# Designing an antibody against a terminase small subunit

The target is the terminase small subunit of Phifelvirus FL3. Its binding site is a mostly helical surface that mixes nonpolar, polar and charged side chains.

Target sequence: MAEIISDGEMATSYSRFAFGDKVLIESTNSQISNIKQVHQTKNENLIKYNDFAQRVMYSSNKLLLYFTDEEKYSRLINLINQLQVSLVEISDYSRINIEPFKEKEYYENIVQTEHELSEKISNILVDLRKETTVYLQGKWKIIDSVK

Starting antibody Fv: VH: QVQLQESGAELVRPGASVKLSCKASGYDFTLFPMNWVKQRPGQGLEWIGNIYPLNSIANYNQKFKDKATLTVDKSSNTAYIQLSSPTSEDSAVYYCTRSSSIIIYWGQGTTLTVSA VL: DIQLTQSPALMSASPGEKVTMTCSASSSSRKKYWYQQKPRSSPKPWIYLTFLPASGVPARFSGSGSGTSYSLTISSMEAEDAATYYCQQFGTPYSTFGGGTKLELK

Predicted complex (target, then binder):
């Protein structure tokens, strides 16, 4: 679980860097857009995003093999599935071509859309941390009560 | 490549139950909802409903909740729509679409003809 | 339930004219889409997420919107743009389509 959360946080960081404020600032200039630099920054950060997203997919799929009682672990399983879906949604979004010489609102929409996607993942990771803590605390209470 | 392959055209008599299929490939079938869309000849597009393959939870446009039943078979990556008691008003092209918050993929459509 | 009001239902434009059609939604979600459909053909995704043209869509097409209103604009009408255009919006978990705008060449 800790690796899933850590790798997920790294993935959101690289997604934000790929579509961050640099895209907005450089692309909203009404004169010449540095579109080549925008695409290079996007591609470099997306390579790293994909690496961490694949780590999360691998680790979370392995973790799901241990949750054979779907009713007992339903909340945790749902959060993991939401995480996997949200990571794939950023992969789908990353395939857009950022066009030069568009209106300011076009670039603001690109940045805001990424922010919403990465924030969704960040919220899922927070919930995963809380849910894992609840299960660990429950097991500690059981162990203490036996003593 | 994401691909949605729908079943072939169907001709049925009124009242004969019919089940149309949509086979998905090129992605993890359990991660995204499958939607169904109806279009009668010369008319607009209507969203019928969707189904989440992971837990088989379906959501319906209220207009279709007593007409359509959405199911999935996770082992074959196939989604189904079953139409109860078809009438001539059910004659249409039926599309499956895979949605996400970003990109939407469409099947080629299945023509259903309900003839008297 | 999401309600989509698409207008106008029918319009005509001469080659070179600017064309704008509008869809009014009950929600401000960015999950708003446009489709182009020609006779005897299936609908084609045209604009994703209010603003993002699909692959192969000519540069004269653009999408815009704020709040509950969004529009599709053709900067300069061409004969091949004559088609019916549909808007769609996704809510959670429901979706709906607009009634369509038929664009004819004048």
């Amino acid at each position: 679980m800790a690796e899933i959360i850590s790798d997920g946080e790294m993935a959101t960081s690289y997604s934000r860097f790929a579509f961050g404020d640099k895209v907005l600032i450089e692309s909203t200039n009404s004169q010449i857009s540095n579109i080549k630099q925008v695409h290079q920054t996007k591609n470099e950060n997306l390579i790293k995003y994909n690496d961490f997203a694949q780590r999360v997919m691998y680790s979370s799929n392995k973790l799901l093999l241990y949750f054979t009682d779907e009713e007992k672990y339903s909340r945790l399983i749902n959060l993991i599935n939401q995480l996997q879906v949200s990571l794939v949604e950023i992969s789908d979004y990353s395939r857009i071509n950022i066009e030069p010489f568009k209106e300011k609102e076009y670039y603001e929409n690109i940045v805001q859309t990424e922010h919403e996607l990465s924030e969704k993942i960040s919220n899922i990771l927070v919930d995963l941390r809380k849910e894992t803590t609840v299960y660990l605390q429950g097991k500690w209470k059981i162990i203490d009560s036996v003593k | 490549q994401v691909q949605l392959q729908e079943s072939g055209a169907e001709l049925v008599r009124p009242g004969a139950s019919v089940k149309l299929s949509c086979k998905a490939s090129g992605y993890d079938f359990t991660l995204f909802p499958m939607n169904w869309v109806k279009q009668r000849p010369g008319q607009g597009l209507e969203w019928i409903g969707n189904i989440y393959p992971l837990n088989s939870i379906a959501n319906y446009n209220q207009k279709f909740k007593d007409k359509a039943t959405l199911t999935v078979d996770k082992s074959s990556n196939t989604a189904y729509i079953q139409l109860s008691s078809p009438t001539s008003e059910d004659s249409a092209v039926y599309y499956c679409t895979r949605s996400s918050s970003i990109i939407i993929y469409w099947g080629q459509g299945t023509t259903l003809t309900v003839s008297a | 339930d999401i309600q989509l009001t698409q207008s106008p239902a029918l319009m005509s434009a001469s080659p070179g004219e600017k064309v704008t059609m509008t869809c009014s939604a009950s929600s401000s979600s960015r999950k708003k889409y446009w489709y182009q459909q020609k006779p005897r053909s299936s609908p084609k995704p045209w604009i994703y997420l209010t603003f993002l043209p699909a692959s192969g869509v000519p540069a004269r097409f653009s999408g815009s919107g704020s709040g509950t209103s969004y529009s599709l604009t053709i900067s300069s009408m061409e004969a091949e743009d004559a088609a019916t255009y549909y808007c769609q919006q996704f809510g959670t978990p429901y979706s709906t389509f607009g009634g369509g705008t038929k664009l004819e060449l004048k």

Every structure and outcome here is computed, and none is measured. Residues are numbered sequentially along each chain. Each trial edits the template, meaning the best design so far.

## Heavy-chain and light-chain contact patches

Trial 1. Heavy-chain L31, F32 and L54 rest on target V85, V88 and N81, respectively. What does L31Y+F32Y+L54I do to affinity?

Result: Predicted affinity rises greatly, and this becomes the template. In a shifted pose, Y31 covers target M57, Q84 and V88, Y32 keeps V88 and hydrogen-bonds to D92, and I54 meets N81, Q84 and V85. Broader packing and the new bond probably help, though no edit can be credited alone.

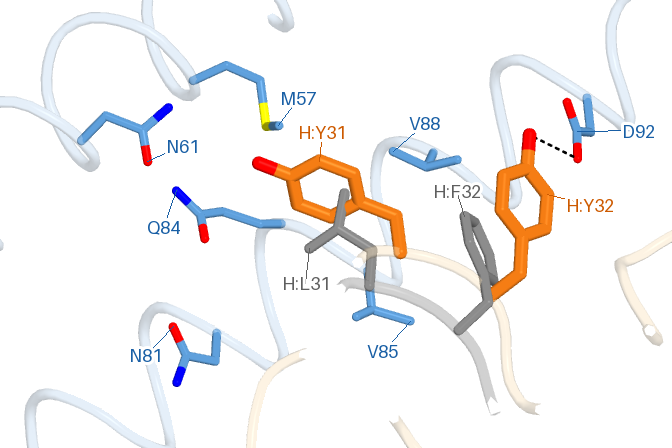
Heavy-chain L31Y+F32Y, with old side chains gray and new ones orange, beside target M57, Q84, V88 and D92 in blue. Each close-up shows one of several predicted models, with close polar atoms joined by dashes; the text goes by what most predictions agree on, which may be fewer bonds.

Trial 2. Light-chain F51 lies against target Y106 and N109. Does F51S improve on the template's binding?

Result: No, predicted binding declines sharply. Serine makes no lasting contact and the pose shifts, suggesting that the ring helps hold this orientation.

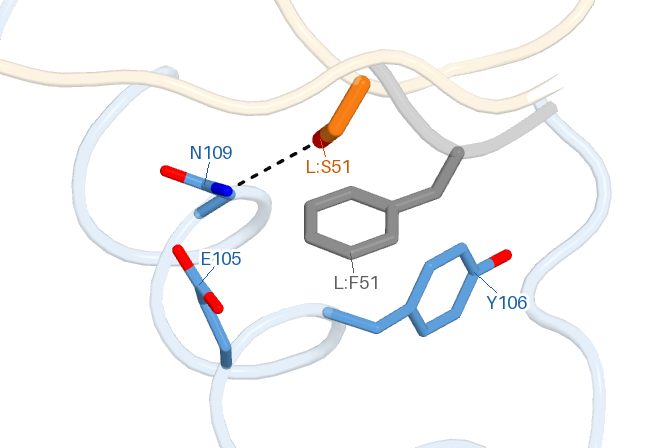
Light-chain F51S beside target E105, Y106 and N109.

Trial 3. Heavy-chain Y31 covers target M57, Q84 and V88. Would Y31V make the antibody bind any differently?

Result: Yes, it is predicted to bind more weakly. Valine keeps only target V88, probably lacking the reach to span the patch.

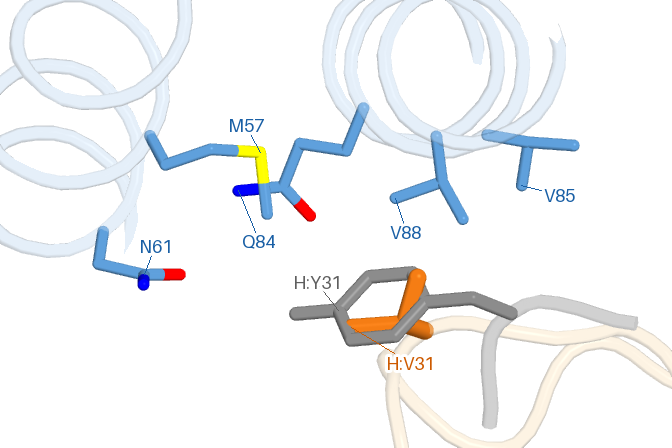
Heavy-chain Y31V beside target M57, Q84 and V88.

Trial 4. Heavy-chain D28 has no stable contact, heavy-chain I54 meets target N81, Q84 and V85, and light-chain F51 meets Y106 and N109. What does heavy-chain D28T+I54N with light-chain F51S do to affinity?

Result: Predicted affinity is about unchanged, and the template stays. T28 remains free, N54 grazes target N61 and Q84, and S51 hydrogen-bonds to Q112. The antibody adopts a different pose, which may explain why losing the ring is tolerated here.

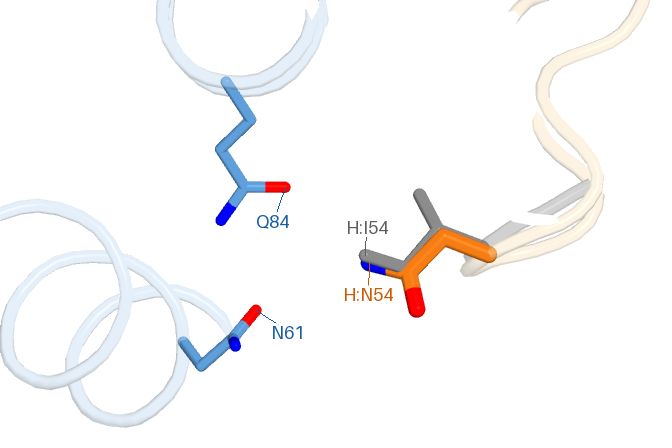
Heavy-chain I54N near target N61 and Q84, with the old binder laid onto the new pose.

## CDR-H2, CDR-H3 and the surrounding loops

Trial 5. Heavy-chain I54 sits on target N81, Q84 and V85, while heavy-chain N55 hydrogen-bonds to N78 and heavy-chain S101 to the backbone of E89 and Y93. Does I54Y+N55Y+S101K improve binding?

Result: No, predicted binding falls steeply. The larger side chains may crowd the interface, but no reliable pose emerges to show this.

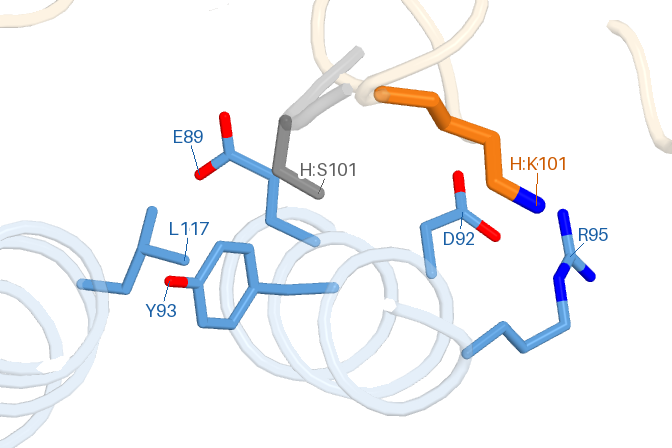
Heavy-chain S101K laid onto the earlier pose, near target E89, D92 and Y93.

Trial 6. Heavy-chain Y52 brushes target V85, while heavy-chain N55 and S101 make the hydrogen bonds just described. Would Y52I+N55F+S101Q change binding?

Result: Yes, modelled binding is far weaker, and the pose is uncertain. As in trial 5, heavy-chain positions 55 and 101 both grow, so either may need a compact polar residue.

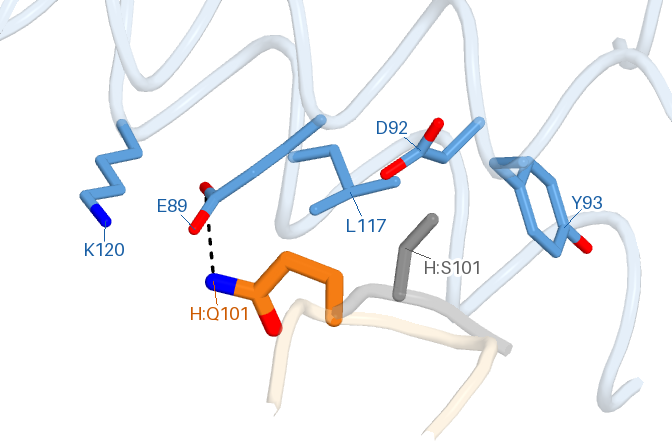
Heavy-chain S101Q beside target E89, Y93 and L117.

Trial 7. Heavy-chain Y31 covers target M57, Q84 and V88, heavy-chain I57 grazes N78, and heavy-chain I102 lies on Y93 and I96. What does Y31T+I57L+I102E do to affinity?

Result: It lowers predicted affinity. In a shifted pose, T31 only skims target V88 and R95, L57 meets N81 and V85, and E102 leans on R95. Packing lost at heavy-chain 31 and 102 plausibly outweighs the gains.

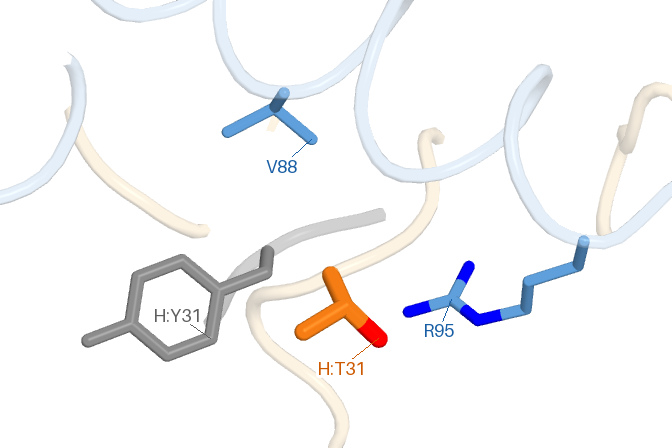
Heavy-chain Y31T near target V88 and R95, with the old binder laid onto the new pose.

Trial 8. Heavy-chain I54 contacts target N81, Q84 and V85, heavy-chain N55 bonds to N78, and light-chain F51 contacts Y106 and N109. Does heavy-chain I54R+N55D with light-chain F51N improve binding?

Result: No, predicted binding declines greatly. The pose shifts, R54 hardly reaches target N81 and Q84, and D55 has no lasting partner. N51 hydrogen-bonds to target N109 and the E105 backbone, apparently too little to replace the lost contacts.

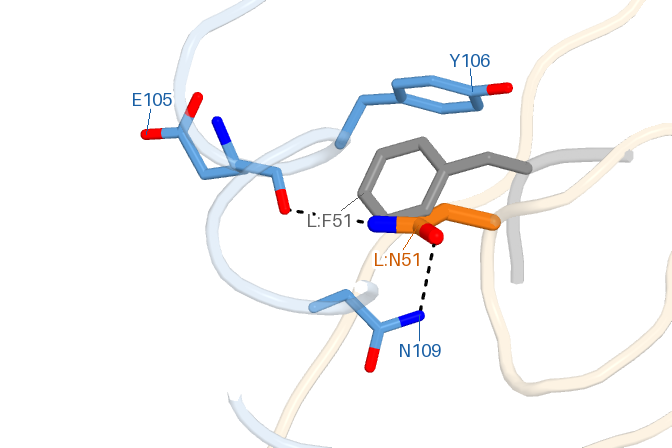
Light-chain F51N beside target E105, Y106 and N109.

Trial 9. Heavy-chain S100 lightly touches target D92. Would S100D make the antibody bind any differently?

Result: Yes, it is predicted to bind far more weakly. No dependable pose emerges, but repulsion between two neighbouring carboxylates is a likely cause.

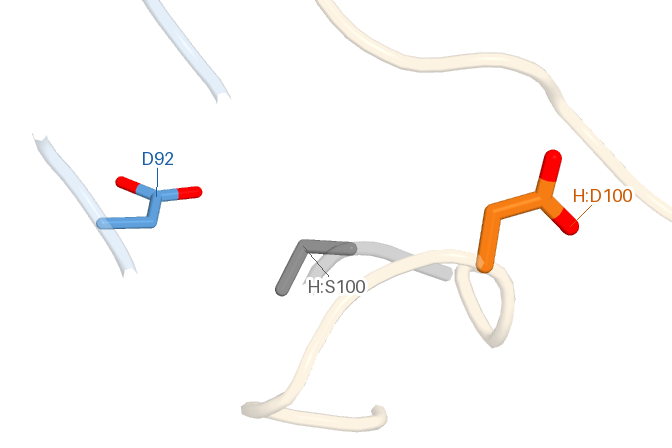
Heavy-chain S100D laid onto the earlier pose, near target D92.

## CDR-L1, CDR-H2 and CDR-L2

Trial 10. Light-chain K31 forms a salt bridge with target E89. What does K31G do to affinity?

Result: Predicted affinity drops sharply. Glycine merely grazes target E116, the pose shifts, and heavy-chain Y31 and I54 lose some packing. The charge pair may help position the whole antibody.

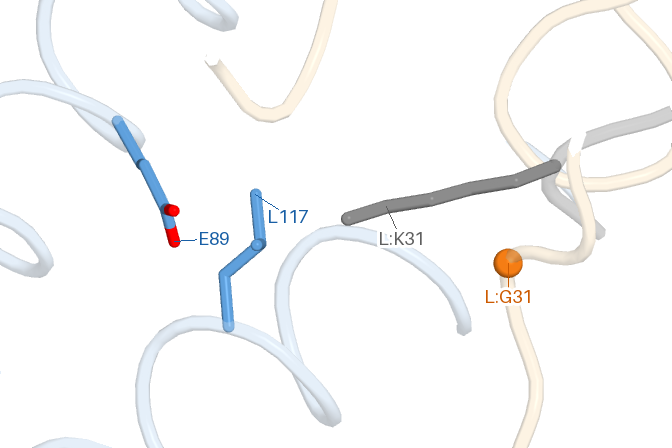
Light-chain K31G beside target E89 and L117.

Trial 11. Heavy-chain I54 nestles against target N81, Q84 and V85. Does I54S improve on the template's binding?

Result: No, computed binding is much weaker. Serine hydrogen-bonds to target N81, which in this pose seems a poor exchange for isoleucine's broader nonpolar contact.

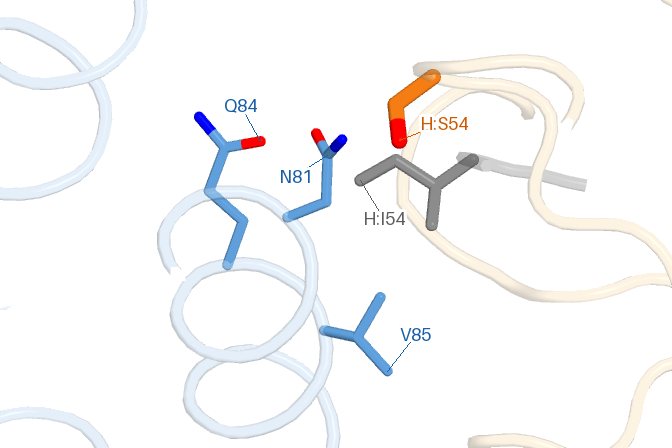
Heavy-chain I54S beside target N81, Q84 and V85.

Trial 12. Light-chain L52 rests on target I96 and Y106. Would L52H change binding?

Result: Yes, predicted binding is stronger, and this becomes the template. Histidine keeps both contacts and adds target I110, while heavy-chain I102 gains target D92. The flat ring may fit this patch more fully.

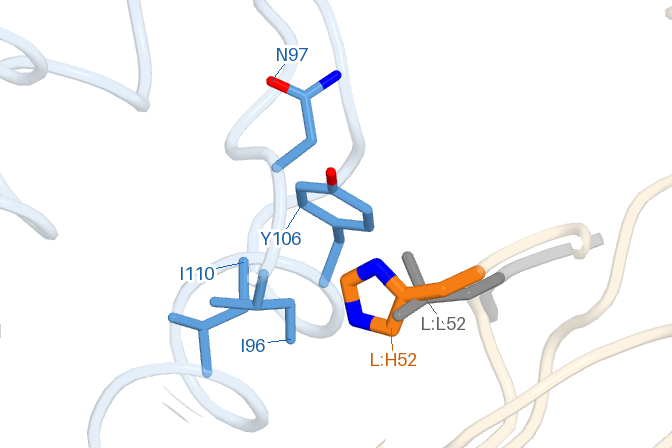
Light-chain L52H beside target I96, Y106 and I110.

## Around CDR-H3

Trial 13. Heavy-chain S101 bonds to the backbone of target E89 and Y93, heavy-chain I103 brushes R95, and light-chain F51 lies on E105, Y106 and N109. What does heavy-chain S101L+I103E with light-chain F51S do to affinity?

Result: It greatly lowers predicted affinity, leaving no trustworthy pose. Losing the serine's bonds, the aromatic ring or both could be responsible.

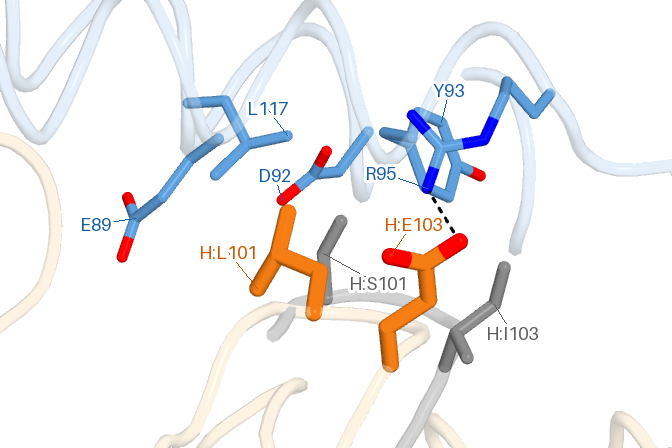
Heavy-chain S101L+I103E beside target E89, Y93 and R95.

Trial 14. Heavy-chain I103 only just reaches target R95. Does I103E alone improve binding?

Result: No, predicted binding is on a par, and the template stays. Glutamate forms a salt bridge with target R95, but hydrogen bonds from heavy-chain S100 to D92 and heavy-chain S101 to E89 disappear, perhaps cancelling the gain. This points to the other edits as the likelier problem in trial 13.

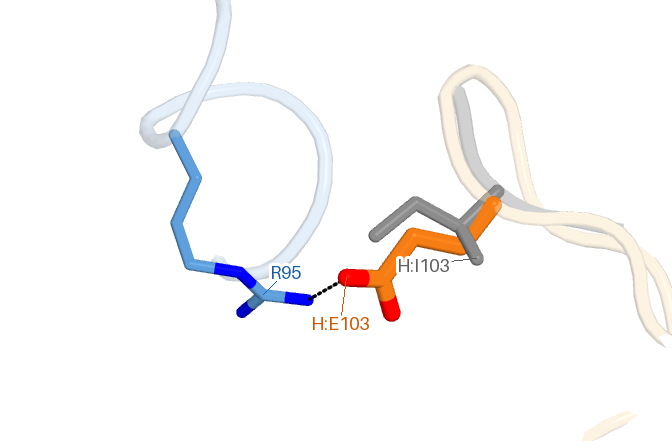
Heavy-chain I103E beside target R95.

## The whole interface

The best design comes from trial 12 and carries heavy-chain L31Y+F32Y+L54I and light-chain L52H. It is predicted to bind far better than the start, with a confidently modelled interface.

Final sequence: VH: QVQLQESGAELVRPGASVKLSCKASGYDFTYYPMNWVKQRPGQGLEWIGNIYPINSIANYNQKFKDKATLTVDKSSNTAYIQLSSPTSEDSAVYYCTRSSSIIIYWGQGTTLTVSA VL: DIQLTQSPALMSASPGEKVTMTCSASSSSRKKYWYQQKPRSSPKPWIYLTFHPASGVPARFSGSGSGTSYSLTISSMEAEDAATYYCQQFGTPYSTFGGGTKLELK

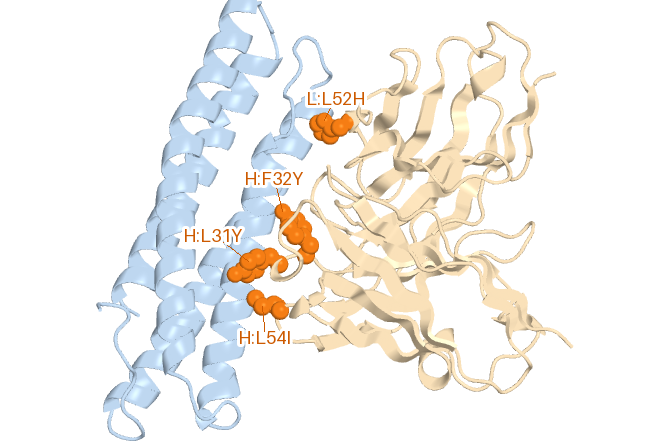
The final complex, with the target pale blue, the binder pale orange and side chains that differ from the start as orange spheres.

The predictions favor broad packing on two target patches. For the patch spanning M57, N81, Q84, V85 and V88, they favor tyrosines at heavy-chain 31 and 32 and isoleucine at 54, although Y32 is never tested alone. For the patch around I96, Y106, N109 and I110, they favor the rings of light-chain F51 and H52.

The favored design also pairs the target's acids with bases: heavy-chain R98 with D92, light-chain K31 with E89, and light-chain R30 with E116. Of these, only K31 is tested. Small serines at heavy-chain 100 and 101 supply hydrogen bonds, while nonpolar heavy-chain I102 covers target Y93 and I96.

In this pose, the predictions argue against shrinking heavy-chain 31 or 54 or light-chain 51, removing light-chain K31, or placing an acid at heavy-chain 100. Bulk at heavy-chain 55 and 101 also looks unfavorable, though only combined edits support this. A new hydrogen bond or salt bridge need not help when it costs existing contacts.